Biochemist: The target is the copper chaperone CopZ, from the Terrabacteria group: MANKTITLDVTGMSCDGCVKAVRAALTGVEGVSEADVNLESHTAVVTYDDSTATVETMIAEVEDFGYGAARQN

The starting antibody Fv, numbered sequentially along each chain, is: VH: QVQLVQSGAEVKETGESLNISCKVSGNKSTTGAVSWVRQMPGNGLEWMGRIHIKFSFSNYRPSFQGHVTISADKSTSTAYLQWRSLKASDTAMYYCARRIKVRTSGTYILAGLAIWGQGTMVTVSS VL: EIVMTQSPLTLPVTPGAPASISCRSSQSLLDLYGKNKLDWYLQKPGQSPQLLIYLASKRASGVPDRFSGSGSGTDFTLKISRVEAEDVGVYYCMQGFGDFDFGQGTRLEIK

The predicted pose of the binder on its target:
Amino acid sequence: MANKTITLDVTGMSCDGCVKAVRAALTGVEGVSEADVNLESHTAVVTYDDSTATVETMIAEVEDFGYGAARQN
Amino acid sequence: QVQLVQSGAEVKETGESLNISCKVSGNKSTTGAVSWVRQMPGNGLEWMGRIHIKFSFSNYRPSFQGHVTISADKSTSTAYLQWRSLKASDTAMYYCARRIKVRTSGTYILAGLAIWGQGTMVTVSS
Amino acid sequence: EIVMTQSPLTLPVTPGAPASISCRSSQSLLDLYGKNKLDWYLQKPGQSPQLLIYLASKRASGVPDRFSGSGSGTDFTLKISRVEAEDVGVYYCMQGFGDFDFGQGTRLEIK
């Protein structure tokens, strides 16, 4: 279904629990199929269907979990 | 459609524990965060923290970390604000609130806190 | 923490007159998508807060068009074109990034 990939810079992650929270925020967005969250690089690689999900919505959900997010490019 | 209904007013003494609740009802009752907001007598609004009921992830304003516990029960779609030992300075009105989603063309943005509970007055006497 | 400073703190207004409330943030509230994450709330006497304006300028559902928001970055304004008795209460701005911060409030009074 989804065949788009984007990398987000994620701020505020300091532990494995934070990774789980950010993954939950991103995969909770309708149209997101996968979120590969990396604590060491402070990034999330998100696979999604761009007819259903937007990067703005992904960022909003990550922010609603208390973290920061921005599109890397 | 989404409503937040809070537990009733509380009159307590210092040192007692307390658990107040905020029940989320309506469709999508488990999606999104529920925030707790304090209003001390005669004062403004202070955001305390939030919880995502579906995932049981909470985070706190640093000044409230360790002083209260925010938890949830997914099966009842209820968020809780808990004290282990109340202080007189905990006397306040407590609101729960959540953001509203504004839909556009099959997507959405998160808007402000459009849905508020009725408030729970907590009075702590020494 | 973003410090939100409102002025005036008390605003007496004659019914039918315009009113203007200022909110200044210690950091820019402009996100990378050009949206200002600034909300305005009204708390009427004895009531829960209600959302008036989100994203600096967008009216919430059911809010009369006499309420308008403007501003960008660090400086924001809420305007009421013609104050009515039902507009009495305390107005708060709030920054909408993560750990929400409220301004100290502006009490609107009818004189």

Structural biologist: Every structure and outcome we discuss is a computed prediction, and none comes from an experiment.

Biochemist: The first round is heavy F55G, in CDR-H2. What happens?

Structural biologist: Predicted binding is essentially unchanged, so the starting antibody remains the working design. Heavy Phe55 rests against target Ala24 and Phe65, whereas glycine only grazes Ala24. The antibody repositions: heavy Thr31 gains contact with target Glu61 and Asp64, while heavy Tyr108 loses its hydrogen bond to Glu61. These changes may offset one another.

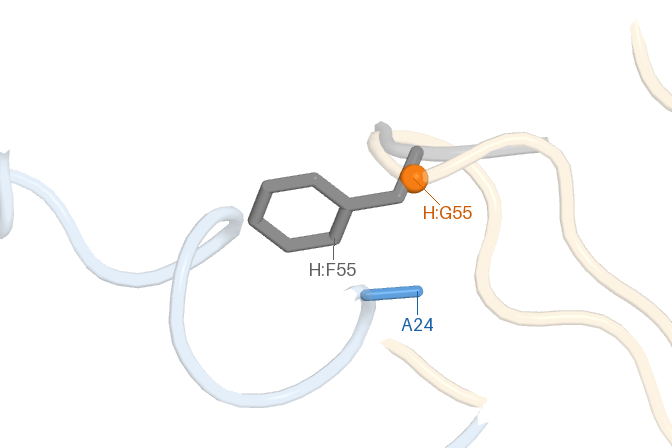
Heavy F55G near target Ala24, with the old binder overlaid on the new pose, the old side chain gray, the new residue orange and the target's residues blue. Only one of the repeated predictions is pictured each time, with dashes for its possible hydrogen bonds; the text follows the consensus of the predictions, so the two can differ.

Biochemist: What about heavy F57L, in the same loop?

Structural biologist: The predicted effect is neutral, and the swap is not kept. Heavy Phe57 lies against target Lys20, Ala21 and Phe65, while leucine retains only Ala21. Apparently this spot does not require an aromatic ring.

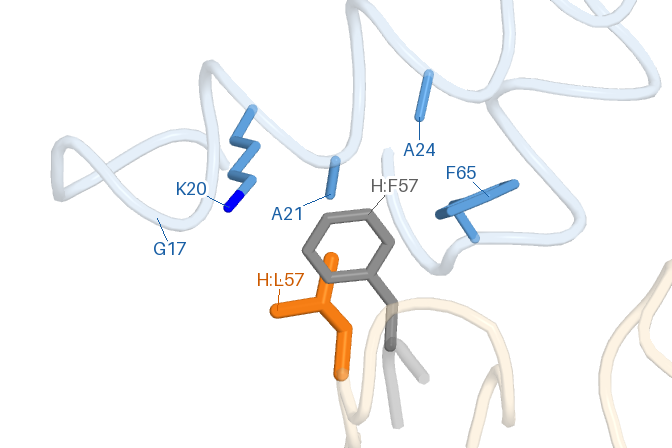
Heavy F57L with target Lys20, Ala21, Ala24 and Phe65.

Biochemist: And isoleucine there, heavy F57I?

Structural biologist: That is predicted to bind better, and it becomes the working design. Isoleucine touches target Ala21 and, unlike leucine, keeps Phe65. Elsewhere, heavy Arg99 gains a hydrogen bond to the target's Glu63 backbone and heavy Thr107 to its Thr57 backbone, though light Lys35 loses its salt bridge to target Glu56. A compact side chain, branched close to the backbone, may cover this hydrophobic patch while letting other loops settle.

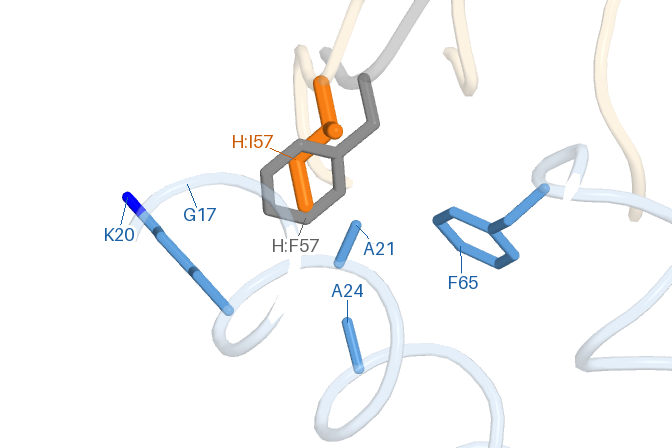
Heavy F57I with target Lys20, Ala21, Ala24 and Phe65.

Biochemist: How does heavy A33N, in CDR-H1, fare?

Structural biologist: It is computed to be favorable and is carried forward. Heavy Ala33 hydrogen-bonds to target Asp64 only through its own backbone. Asparagine keeps that bond, nestles against Asp64 and adds hydrogen bonds to both its side chain and its backbone. Heavy Arg50 also gains a hydrogen bond to the backbone of target Phe65. A short amide seems well matched to the oxygens at this end of the target helix.

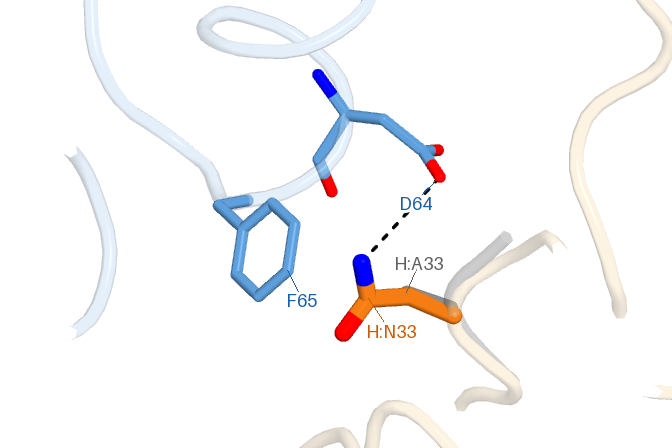
Heavy A33N with target Asp64 and Phe65.

Biochemist: Moving to CDR-H3, what does heavy I109V do?

Structural biologist: It makes no real difference to predicted binding, so isoleucine stays. Neither residue touches the target consistently in this comparison. Nearby, heavy Lys101 gains contact with target Ala60 and Glu61, while heavy Thr107 and Tyr108 give up interactions with target Thr57, which looks like an even trade.

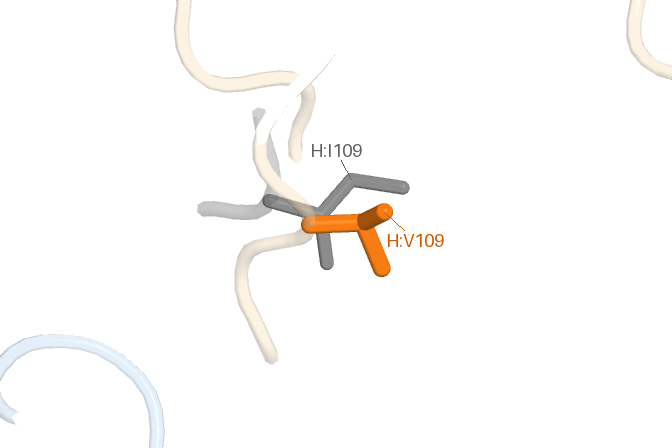
Heavy I109V, with no target residue near enough to draw.

Biochemist: What comes of heavy K54R, in CDR-H2?

Structural biologist: The computed effect is negligible, and the working design stands. Heavy Lys54 has no lasting contact with the target, and arginine merely brushes target Gly28. Exchanging one positive side chain for another probably matters little when neither has a close partner.

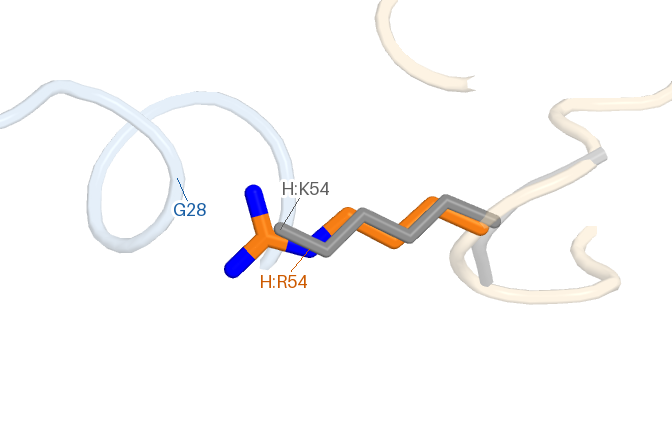
Heavy K54R near target Gly28.

Biochemist: How about light K35I, in CDR-L1?

Structural biologist: That swap is predicted to weaken binding and is dropped. In the working design, light Lys35 now forms a salt bridge with target Glu63. Isoleucine has no charge and finds no stable contact. Heavy Thr107, Tyr108 and Leu110 also lose packing against the helix that carries Glu63, suggesting that the charge pair helps hold this acidic face against both chains.

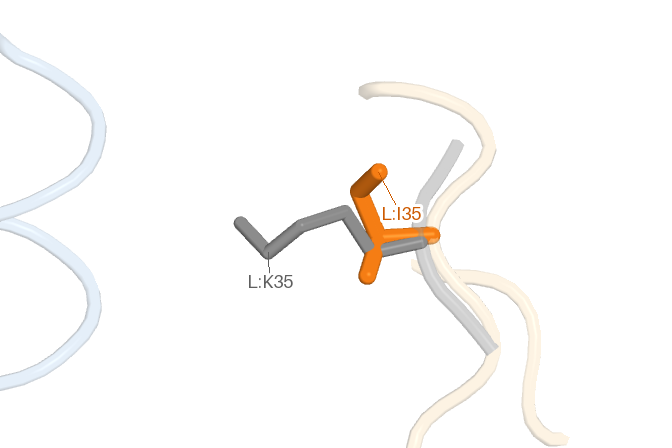
Light K35I, with the old binder overlaid on the new pose and no target residue near enough to draw.

Biochemist: Back in CDR-H2, what is the result of heavy H52Q?

Structural biologist: It is predicted to bind far worse, so histidine stays. Both side chains touch target Phe65, so the local contact does not explain the loss. The antibody does sit differently, though: heavy Asn33 loses its backbone hydrogen bond to target Asp64, and heavy Thr107 and Tyr108 lose packing. New polar contacts, including a salt bridge from heavy Arg99 to Asp64, evidently do not compensate. The rigid ring may set the seating in a way flexible glutamine cannot.

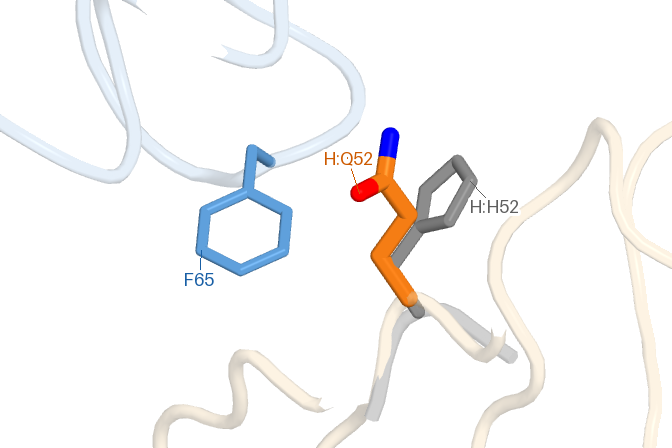
Heavy H52Q with target Phe65.

Biochemist: What does heavy N33V give?

Structural biologist: The predicted effect is negative, and asparagine is retained. Valine touches target Asp64 and Phe65, but all the hydrogen bonds from this position to Asp64 disappear. A greasy side chain beside a carboxylate probably displaces water without replacing its bonds.

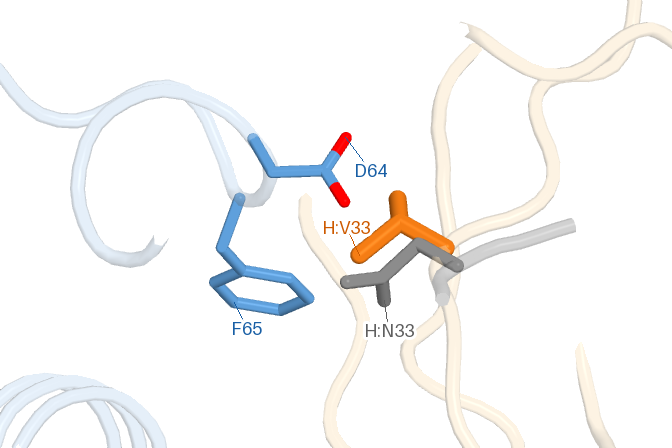
Heavy N33V with target Asp64 and Phe65.

Biochemist: And heavy R50I, at the base of CDR-H2?

Structural biologist: That is computed to be strongly unfavorable and is discarded. Heavy Arg50 lies against target Phe65 and hydrogen-bonds to its backbone. Isoleucine touches Asp64 and Phe65 but cannot supply that bond. The binding orientation changes, and although heavy Asn59 picks up a bond to the Phe65 backbone, heavy Asn33 loses much of its hold on target Asp64. Arginine's reach and polar tip seem to keep this cluster aligned.

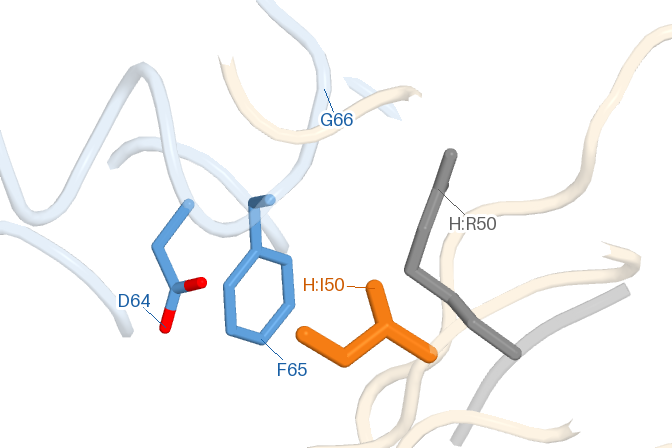
Heavy R50I with target Asp64, Phe65 and Gly66.

Biochemist: Where does heavy I57Y come out?

Structural biologist: Predicted binding weakens, so we keep isoleucine. Here heavy Ile57 contacts target Lys20, Ala21 and Phe65, while tyrosine trades Phe65 for Ala24. Heavy Asn33 also loses its backbone bond to target Asp64, and heavy Leu110 slips off target Ala60. Size alone is unlikely to be the reason, since leucine is no better than phenylalanine. Isoleucine's particular shape seems to be what fits.

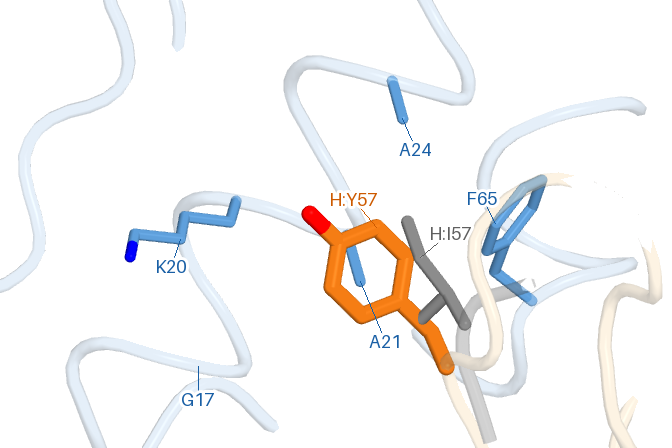
Heavy I57Y with target Lys20, Ala21, Ala24 and Phe65.

Biochemist: What happens with heavy N33F?

Structural biologist: This version is predicted to bind worse and is set aside. Like valine, phenylalanine touches target Asp64 and Phe65 but forfeits asparagine's hydrogen bonds. Heavy Arg50 and Arg99 gain polar contacts with Asp64, while heavy Tyr108 loses target Ala60. A larger hydrophobic surface appears to be no substitute for the amide.

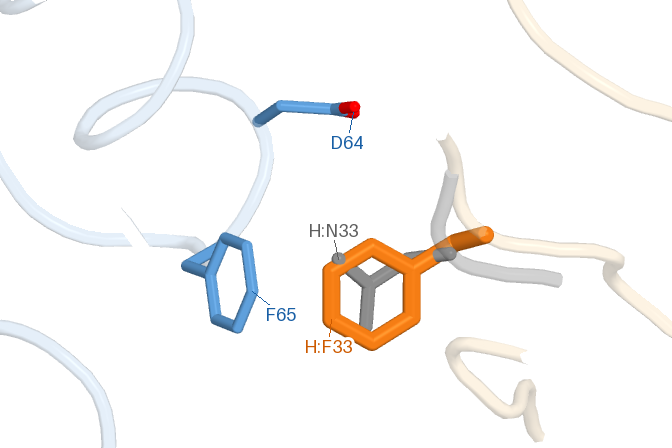
Heavy N33F with target Asp64 and Phe65.

Biochemist: In CDR-L3, how does light F97Y do?

Structural biologist: It is computed to be neutral and is not adopted. Light Phe97 only skims target Gly66, and tyrosine makes no persistent contact, so the added hydroxyl seems to lack a partner. Neighboring light Gly98 gains a main-chain hydrogen bond with Gly66, without a noticeable predicted benefit.

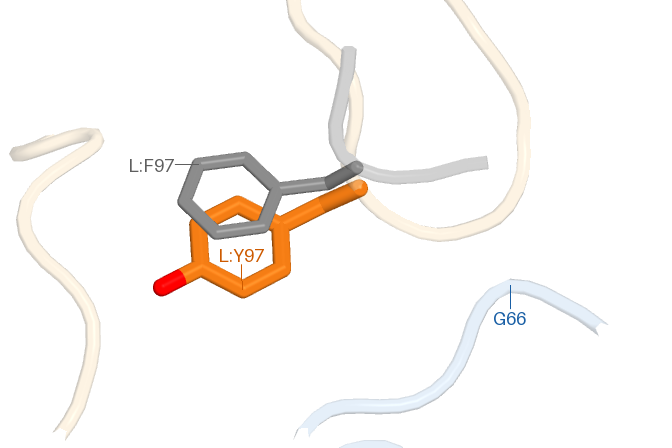
Light F97Y near target Gly66.

Biochemist: What about heavy L110P, in CDR-H3?

Structural biologist: The predicted effect is sharply negative, so leucine remains. Heavy Leu110 sits against target Ala60, Glu63 and Asp64, along one face of the helix, whereas proline hardly reaches Glu63. Hydrogen bonds from heavy Thr107 to target Thr57 and from heavy Tyr108 to target Glu61 also vanish. Proline probably both removes a hydrophobic anchor and bends the loop, and this round cannot separate the two.

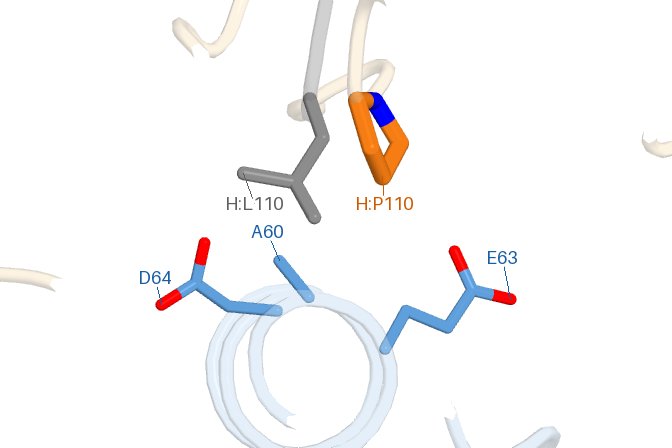
Heavy L110P with target Ala60, Glu63 and Asp64.

Biochemist: And heavy N33P?

Structural biologist: It is predicted to weaken binding greatly and is rejected. Proline still touches target Asp64, but with neither an amide side chain nor a backbone NH, it makes none of asparagine's hydrogen bonds. The antibody reorients, pulling heavy Arg50 and Ile57 off target Phe65, though new salt bridges form from heavy Arg99 to target Asp64 and from heavy Arg103 to target Glu30. That wider disruption may be why proline costs more than valine or phenylalanine.

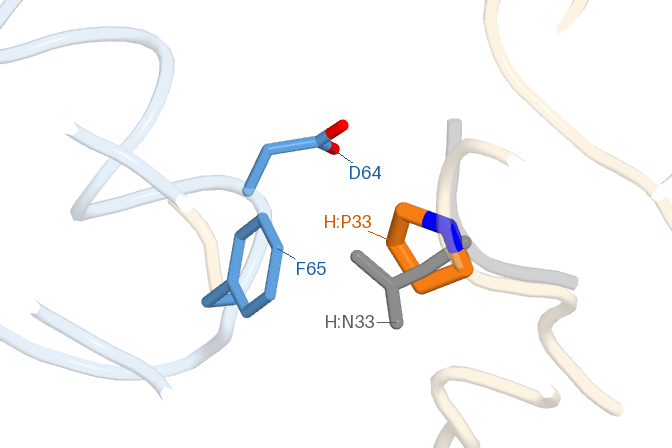
Heavy N33P with target Asp64 and Phe65.

Biochemist: What is the outcome of light Y33N, in CDR-L1?

Structural biologist: The predicted effect is positive, and the swap joins the working design. Light Tyr33 contacts target Ile59 and Ala70 and hydrogen-bonds to the backbone of target Arg71. Asparagine gives up Ile59, keeps Ala70 and bonds to the backbone of target Ala69 instead. A short amide may pair with this strand more comfortably than a long ring with a hydroxyl at its tip.

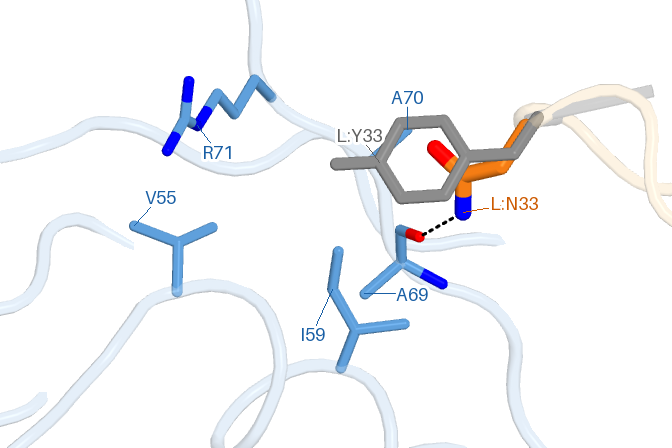
Light Y33N with target Ile59, Ala69, Ala70 and Arg71.

Biochemist: How does heavy Y108P, in CDR-H3, turn out?

Structural biologist: Predicted binding stays about level, so tyrosine is kept. Heavy Tyr108 covers target Thr57, Ala60 and Glu61 and hydrogen-bonds to Glu61. Proline touches target Glu56 and Thr57 instead, while heavy Lys101 takes up contact with Ala60. The ring and its hydrogen bond therefore look replaceable, and the loop tolerates proline here, unlike at heavy position 110.

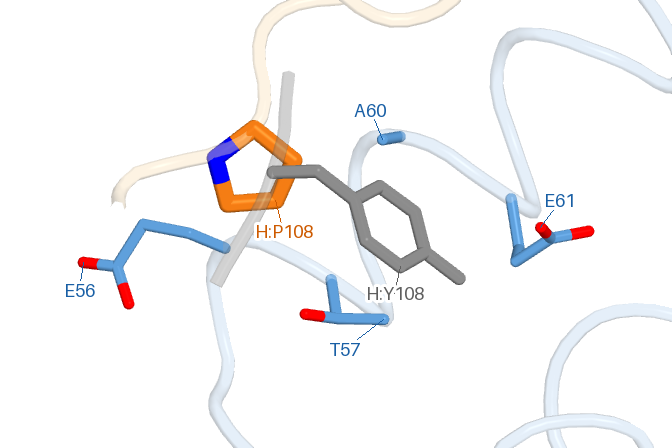
Heavy Y108P with target Glu56, Thr57, Ala60 and Glu61.

Biochemist: What does heavy R99G do, at the base of that loop?

Structural biologist: It is computed to be unfavorable and is left out. Heavy Arg99 hydrogen-bonds to the backbone of target Glu63, while glycine has no side chain to reach it. Losing that bond, along with a positive charge near an acidic surface, is a plausible cause, and glycine may also loosen the loop.

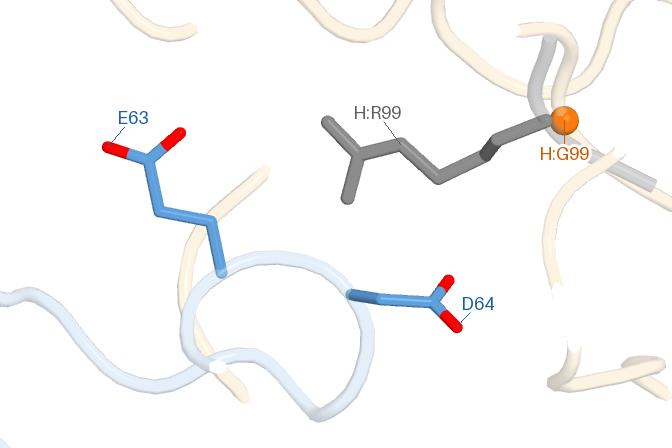
Heavy R99G with target Glu63 and Asp64.

Biochemist: Which design is best overall?

Structural biologist: The one carrying heavy F57I, heavy A33N and light Y33N. It is predicted to bind far better than the start, and its interface is modelled with confidence.

Its sequence is: VH: QVQLVQSGAEVKETGESLNISCKVSGNKSTTGNVSWVRQMPGNGLEWMGRIHIKFSISNYRPSFQGHVTISADKSTSTAYLQWRSLKASDTAMYYCARRIKVRTSGTYILAGLAIWGQGTMVTVSS VL: EIVMTQSPLTLPVTPGAPASISCRSSQSLLDLNGKNKLDWYLQKPGQSPQLLIYLASKRASGVPDRFSGSGSGTDFTLKISRVEAEDVGVYYCMQGFGDFDFGQGTRLEIK

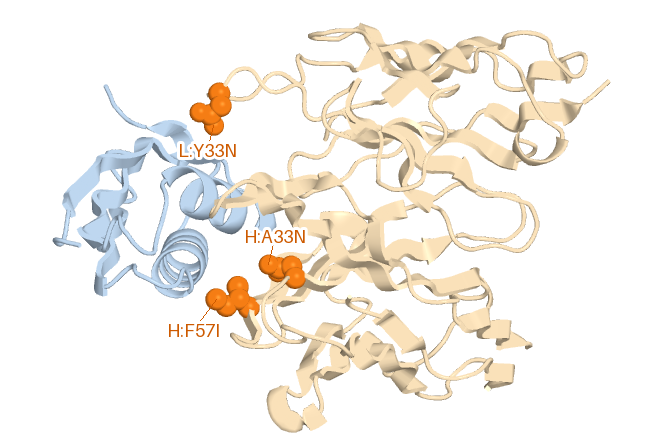
The whole final complex, with the target pale blue, the binder pale orange and the side chains that differ from the start as orange spheres.

Biochemist: So what does CopZ want from a binder?

Structural biologist: The predictions favor a polar grip on the helix end at target Glu63, Asp64 and Phe65. That means asparagine at heavy 33 for Asp64, arginines at heavy 50 and 99 for the backbone of Phe65 and Glu63, and lysine at light 35 for the Glu63 carboxylate. Light Lys37 also pairs with Glu63, while light Asp31 puts a like charge nearby, but neither is tested.

Around that grip, they favor closely fitted packing: histidine at heavy 52 against target Phe65, isoleucine at heavy 57 against Ala21 and Phe65, and leucine at heavy 110 along the helix at Ala60. At the target strand bearing Ala69 and Ala70, they prefer asparagine at light 33 to tyrosine.

Heavy 54, 55, 108 and 109 and light 97 tolerate the swaps tried, without predicted gain. The predictions argue against hydrophobic residues at heavy 33, heavy 50 or light 35, proline at heavy 33 or 110, glutamine at heavy 52, tyrosine at heavy 57 and glycine at heavy 99.